The starting design is a nanobody directed at a DUF1822 family protein from Cyanophyceae. Each chain is numbered sequentially.

Target: MRSREIKDDIIERAKKITLGLSADSQQVDLVVSQWLAENQEVGFLFQVHPTKDNEFLPLGLKLKVMLESDSEEVEAQEADSWIQIALTELPGKLVTVKISLYDESVTEGFVA

Starting design: EVQLVESGGGLVEAGGSLRLSCVASGLTFIIYAMAWFRQVPGQEREFVSHILWINGITYYADSVKGRFTISRDNAKNAMYLQMNELKPDDTAVYYCAANLDVKHGNPLPEYYDFWGQGTQVTVSS

Predicted starting complex, target first:
């Protein structure tokens, strides 16, 4: 088989992320997709969506993904309906996700 | 080199359906996105739908949600847009586009690096 294949066993998880105090808090949805990639690596897609009450992400919301020796970051811009980062990592390695807005942040860890 | 070729456009009465196809060549990366945009003469290109190739995650503009379905066929290296319940406002040239480093769900065409030639869709009332 010569084509690049999408793996059949994609695992998807979703979590609501709350940033800040409850009265003025911002909420977004973190969606994590995980699959077996080529070269014995684990694929990840980290995607941040606004909640049902909002059409766009808060301006300036950051999604950062940190590996042992590398990191990648994206910041929501005007009219962004989602932001996302895709990457691969070796099994057993820690992948850390940080979602932040101004002084507030939430961090989640995943083992590849 | 990346090449995108659209087909399937035509004339259809309101309430009808069309299926657009986009055949891609030269895409060797596993992490990329493909999209449909549409354009009415004298206006900017409008985002219609996006599919992330690696896992099939999709997003739709509100104006087409529930009526249009984007899909892919890895064996044919092809993307499709099934358009149902067509309205005269859907009349446009439809473009296939590709982005090899997708970080933003943004309707702006400058996030897409490669474009097809377009296929005309005309919906009569």

The binder's CDR3 runs along a target strand, with Lys103 and Gly105 making backbone hydrogen bonds to the target's Ser81, Trp82 and Gln84. Binder His104 and Asn106 hydrogen-bond to target Asp80, while CDR2 rests against target Trp35 and Trp82. All structures and binding effects here come from computation, not measurement.

## Candidate 1

F29S+A33T+N99S+V102A alters CDR1 and CDR3. Phe29 grazes target Arg4 and Val102 grazes target Gln84, while Ala33 and Asn99 have no stable contact. In silico, affinity improves over the starting design, and this becomes the working design.

Thr33 now packs against target Trp82, and the Ala102 backbone hydrogen-bonds to target Gln84. Neither new serine engages the target. Closer fitting along the strand may help, but no single change can be credited.

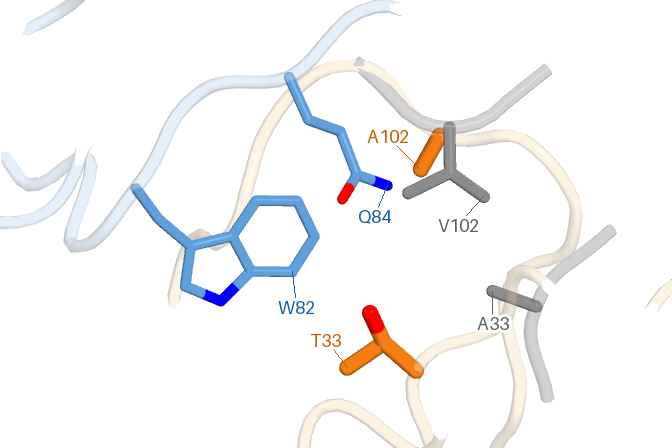
V102A and A33T beside target Trp82 and Gln84, with old side chains gray, new ones orange and target residues blue. Throughout, dashed lines are the polar contacts of just the one model drawn; the text goes by what most predictions agree on, which may be fewer bonds.

## Candidate 2

I54G+K103Y replaces CDR2's Ile54, which packs on target Ile10 and Leu45, and CDR3's Lys103, which lies against target Val74 and forms a salt bridge with target Glu72. The pair is predicted to reduce affinity and is dropped.

Tyr103 hydrogen-bonds to target Glu72 and reaches target Ile85, but Gly54 only brushes the surface and the pose shifts. Lost hydrophobic packing at position 54 may contribute.

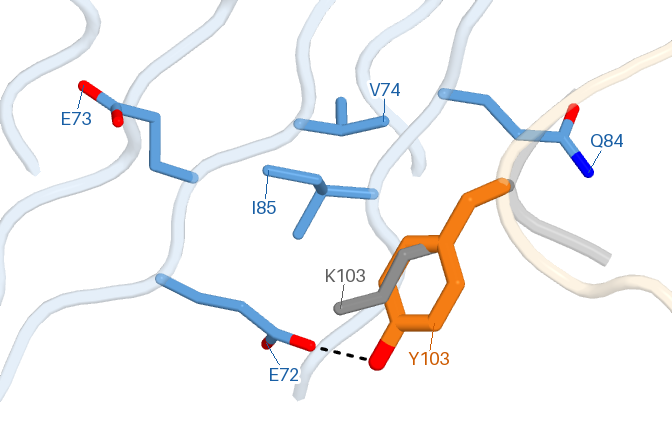
K103Y with target Glu72, Val74, Gln84 and Ile85.

## Candidate 3

K103Y alone replaces the same lysine beside target Glu72 and Val74. Its modelled effect is to reduce binding, so the working design stands.

The ring packs on target Val74 and Ile85, but no hydrogen bond replaces the salt bridge. The binder shifts, and its Thr33 and Leu52 leave target Trp82. Tyrosine seems to fit poorly in this background.

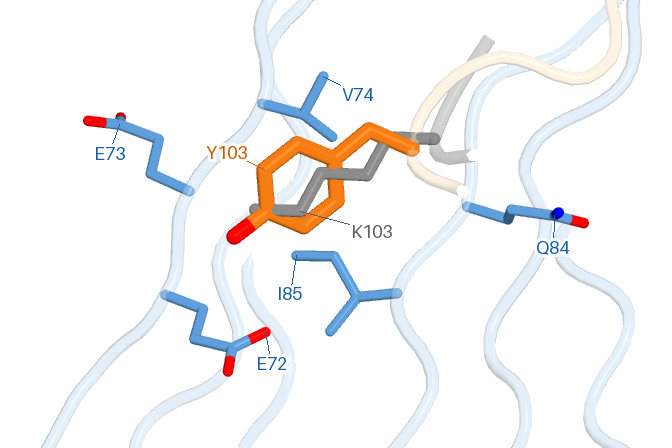
K103Y near target Glu72, Val74 and Ile85.

## Candidate 4

L52S+K103Y combines that tyrosine substitution with a change at CDR2's Leu52, which packs on target Trp82. The prediction is a tighter binder, and both changes are carried forward.

Ser52 still touches target Trp82, while Tyr103 hydrogen-bonds to target Glu72 and packs on target Val74 and Ile85. Only L52S separates this from candidate 3, so the smaller residue may let the tyrosine settle without displacing the binder. A change's value can depend on another loop.

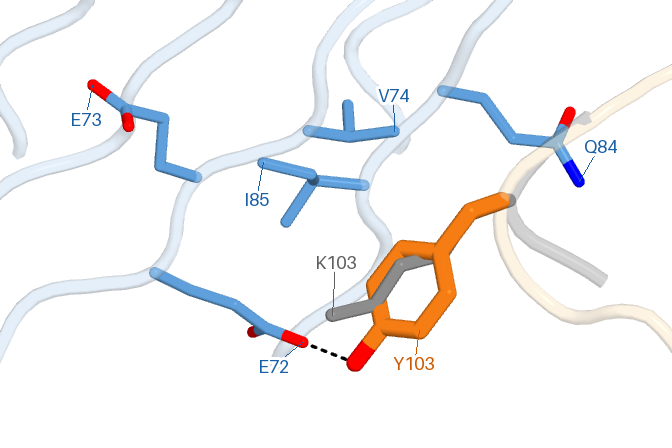
K103Y amid target Glu72, Val74, Gln84 and Ile85.

## Candidate 5

I54D puts a charge where Ile54 packs on target Ile6 and Leu45. The variant is expected to bind less tightly than the working design and is set aside.

Asp54 only skims target Leu45 and Gln84. A carboxylate is costly to strip of water and probably suits this hydrophobic patch poorly.

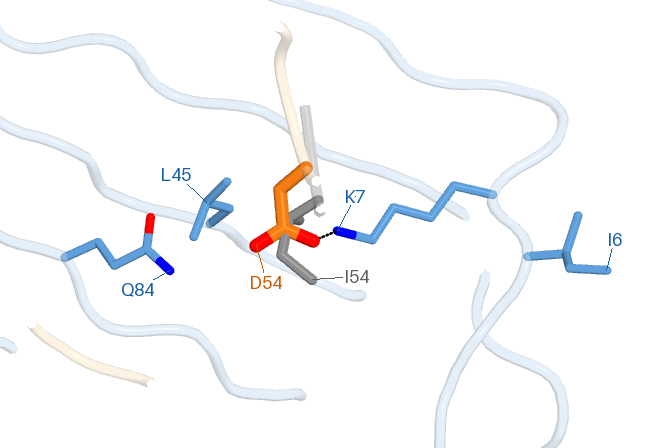
I54D with target Ile6, Lys7, Leu45 and Gln84.

## Candidate 6

Y32L+P107T changes CDR1's Tyr32, in light contact with target Gln84, and CDR3's Pro107, which rests on target Phe56 and Ala79. Computed affinity declines, and neither change is kept.

Leu32 makes no lasting contact. Thr107 still meets target Phe56 and gains a backbone hydrogen bond to target Ala79, but binder Thr33 loses target Trp82. That loss, or a more flexible loop without proline, could be responsible.

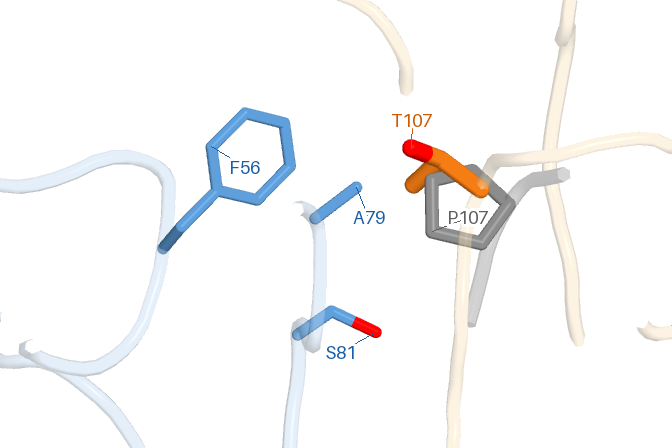
P107T with target Phe56, Ala79 and Ser81.

## Candidate 7

L27S replaces a CDR1 leucine with no persistent target contact. It is predicted to be about affinity-neutral and is not adopted.

Ser27 also stays clear of the target, consistent with a position outside the interface.

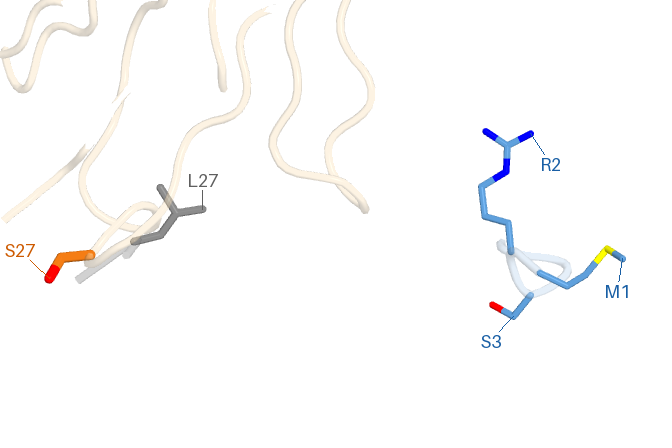
L27S near target Met1, Arg2 and Ser3.

## Candidate 8

L27I+H50Y+N106K+P107L spans all three loops. Leu27 is unengaged, and His50 touches target Ser81 and Trp82. Asn106 hydrogen-bonds to target Asp80 and the Glu78 backbone, and Pro107 lies on target Phe56 and Ala79. Together the changes leave modelled binding roughly as it was, and the working design stays.

In a shifted pose, Lys106 forms a salt bridge with target Asp80 and Leu107 meets target Ser81, while Tyr50 lacks the histidine's hydrogen bond. Gains and losses may cancel.

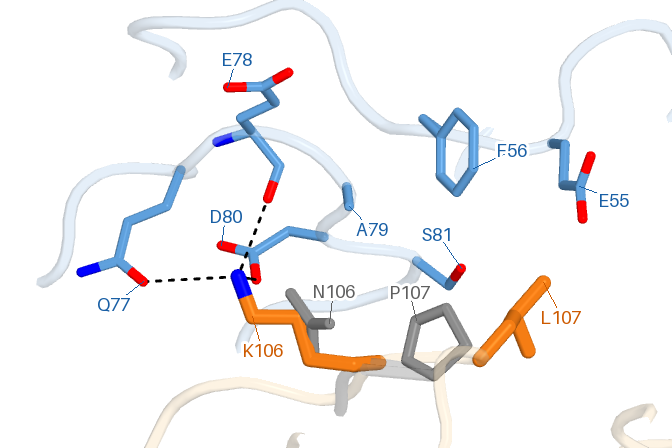
N106K and P107L with target Phe56, Glu78, Ala79, Asp80 and Ser81.

## Candidate 9

I57N changes a CDR2 residue that packs on target Val31 and His49. The predicted result is neither appreciably tighter nor looser, so Ile57 remains.

Asn57 keeps target His49 and trades the Val31 contact for a hydrogen bond to target Gln47, apparently an even exchange.

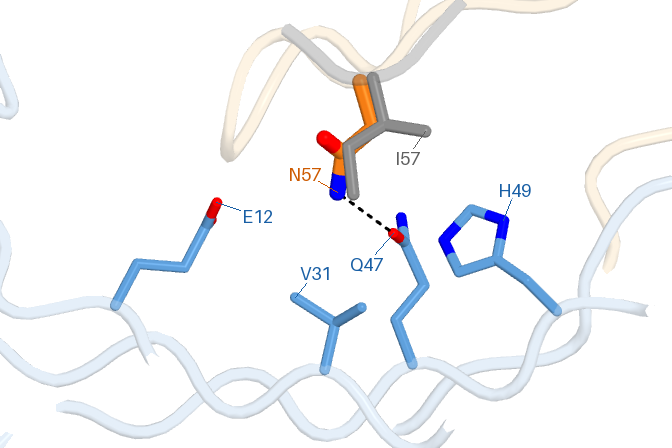
I57N with target Val31, Gln47 and His49.

## Candidate 10

L27M+S29N+I30P+G105D alters CDR1, where Leu27 and Ser29 are unengaged and Ile30 brushes target Ser3 and Arg4. It also replaces Gly105, whose backbone pairs with target Ser81 and Trp82. The variant is expected to bind far less tightly and is discarded.

The new CDR1 residues make no stable contact. Asp105 keeps the backbone pairing and presses on target Trp82, but the pose moves and binder Thr33 loses that tryptophan. Crowding is plausible, though Pro30 could also distort CDR1.

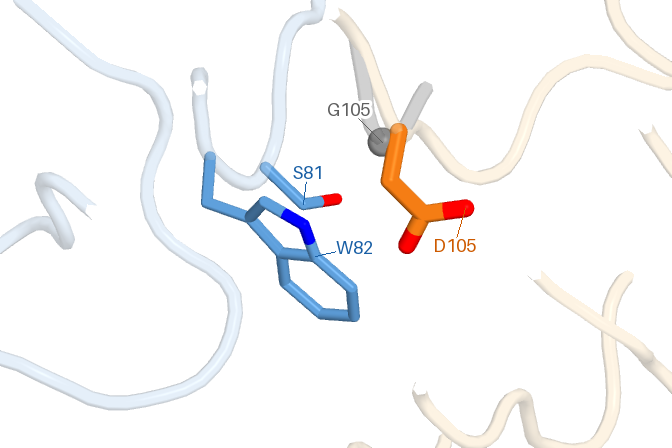
G105D with target Ser81 and Trp82.

## Candidate 11

I30S+S52Y+H104Y+G105E changes the lightly engaged Ile30, Ser52 beside target Trp82, and the strand-pairing Gly105. It also replaces His104, which packs on target Val74 and Gln77 and hydrogen-bonds to target Asp80. In silico, affinity falls sharply, and the candidate is dropped.

No reliable pose emerges, so new contacts cannot be assigned. Added bulk around target Trp82 is one possible cause.

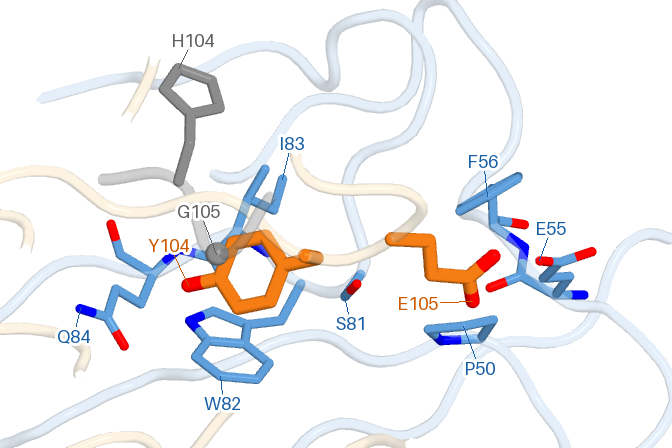
H104Y and G105E laid onto the earlier design's pose, with target Ser81, Trp82, Ile83 and Gln84.

## Candidate 12

S29E+H104Y changes the unengaged Ser29 and again replaces His104, a partner of target Asp80. The pair is predicted to be strongly affinity-reducing and is not retained.

Glu29 stays off the target. Tyr104 hydrogen-bonds to target Gln77 and the Glu75 backbone but no longer to Asp80, and binder Asn106 loses target Glu78 and Ala79. The larger ring may disturb this polar network, although the glutamate's effect is not separated.

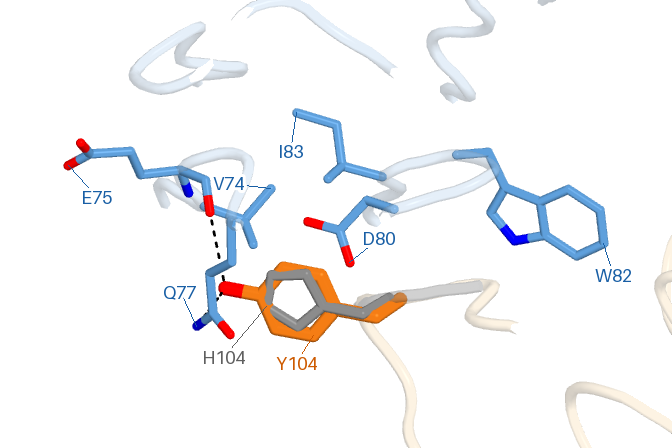
H104Y with target Val74, Glu75, Gln77, Asp80 and Ile83.

## Candidate 13

N55F+G105Y+N106K+L108K changes CDR2's Asn55, which touches target Leu45 and Gln47, along with Gly105 on the strand, Asn106 at target Asp80 and Leu108 on target Ala79. The computed effect is a large loss of binding, so the working design holds.

Phe55 finds a hydrophobic patch, Tyr105 packs on target Trp82 and Gln84, and Lys106 pairs with target Asp80. However, the pose shifts, and binder Thr33, Ile54 and Ile57 lose packing. Candidate 8 tolerates Lys106, so bulk at position 105 is a likelier suspect.

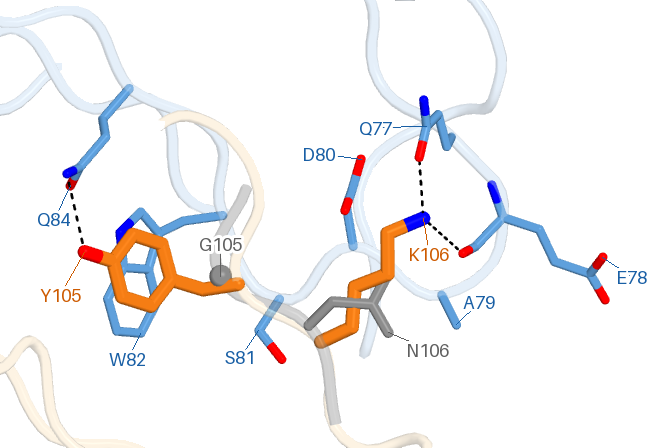
N106K and G105Y with target Gln77, Asp80, Trp82 and Gln84.

## Candidate 14

L100I swaps isomers at a CDR3 position with no stable target contact. It is predicted to make a much tighter binder and becomes the working design.

Ile100 does not engage the target either, and binder Asn55 and Pro107 lose some packing, so contacts do not explain the gain. The β-branched side chain might favor the loop's bound shape.

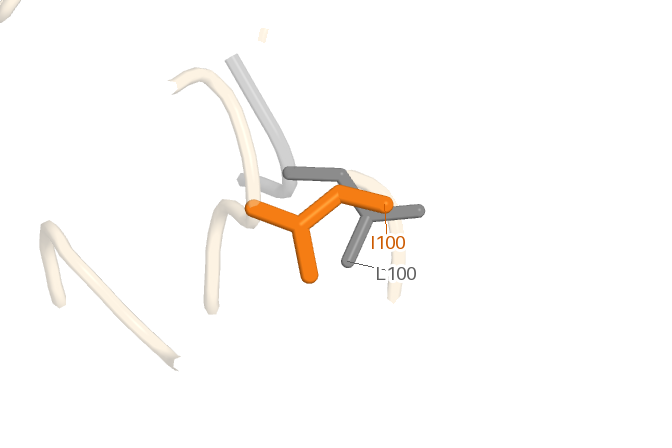
L100I, with no target residue close enough to be drawn.

## Candidate 15

G105S+N106S replaces the strand-pairing glycine and the asparagine bonded to target Glu78 and Asp80. The variant is expected to bind far more weakly and is set aside.

Ser105 preserves the backbone pairing and touches target Trp82. Ser106 bonds only to the target's Ala79 backbone. Lost polar contacts, crowding at position 105, or both may be responsible.

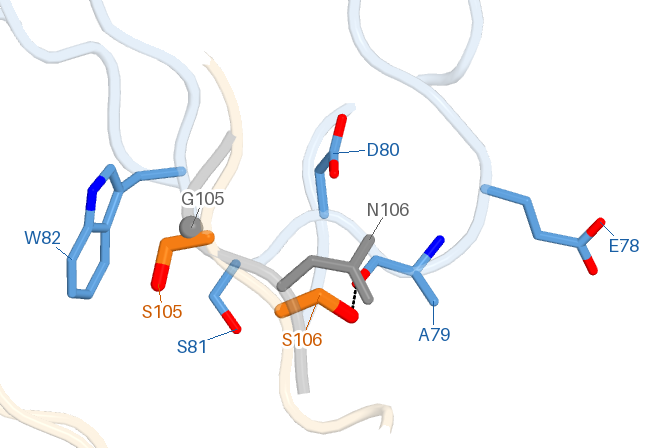
G105S and N106S with target Glu78, Ala79, Asp80, Ser81 and Trp82.

## Candidate 16

Y103L replaces the tyrosine that hydrogen-bonds to target Glu72 and packs on target Val74 and Ile85. Computed affinity declines steeply, so Tyr103 stays.

Leu103 retains target Val74 and the backbone bond to target Gln84, but loses Glu72 and Ile85. Binder Tyr59 also loses its hydrogen bonds. This site appears to need reach and a polar tip as well as hydrophobic surface.

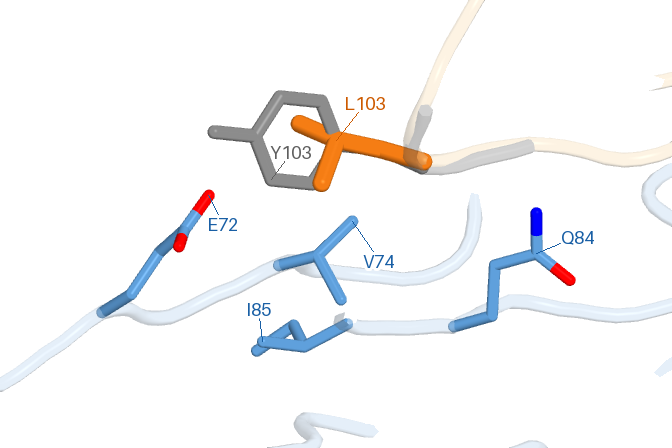
Y103L with target Glu72, Val74, Gln84 and Ile85.

## Final design and target preferences

The best design is candidate 14, carrying F29S+A33T+L52S+N99S+L100I+V102A+K103Y. It has a confidently modelled interface and is predicted to bind far better than the start.

Final design: EVQLVESGGGLVEAGGSLRLSCVASGLTSIIYTMAWFRQVPGQEREFVSHISWINGITYYADSVKGRFTISRDNAKNAMYLQMNELKPDDTAVYYCAASIDAYHGNPLPEYYDFWGQGTQVTVSS

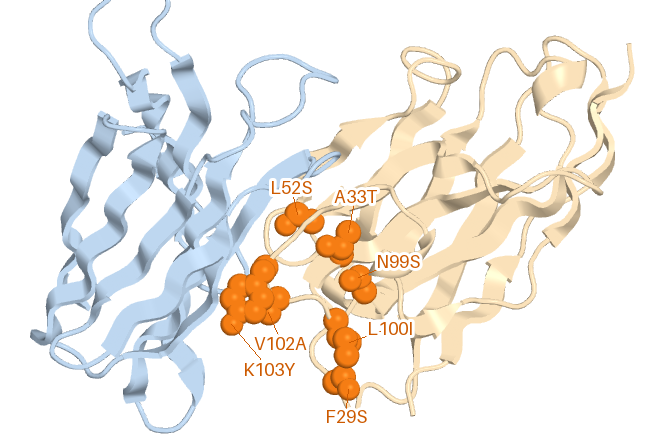
The final complex, with the target pale blue, the binder pale orange and side chains that differ from the start as orange spheres.

The predictions favor a CDR3 whose backbone pairs with target Ser81, Trp82 and Gln84. Binder Tyr103 spans target Glu72, Val74 and Ile85, and is favored when accompanied by the small Ser52. Binder His104 and Asn106 supply hydrogen bonds to target Asp80, while Ile100 helps without direct contact. Binder Thr33, His50, Ser52 and Tyr59 surround target Trp82, and hydrophobic Ile54 covers target Trp35 and Leu45. Binder positions 27 and 57 tolerate the polar residues tried.

The predictions disfavor aspartate at binder position 54 and leucine at 103. Every candidate replacing Gly105 or His104 fares far worse, although always alongside other changes. Keeping both is the cautious choice, as is avoiding added bulk around target Trp82.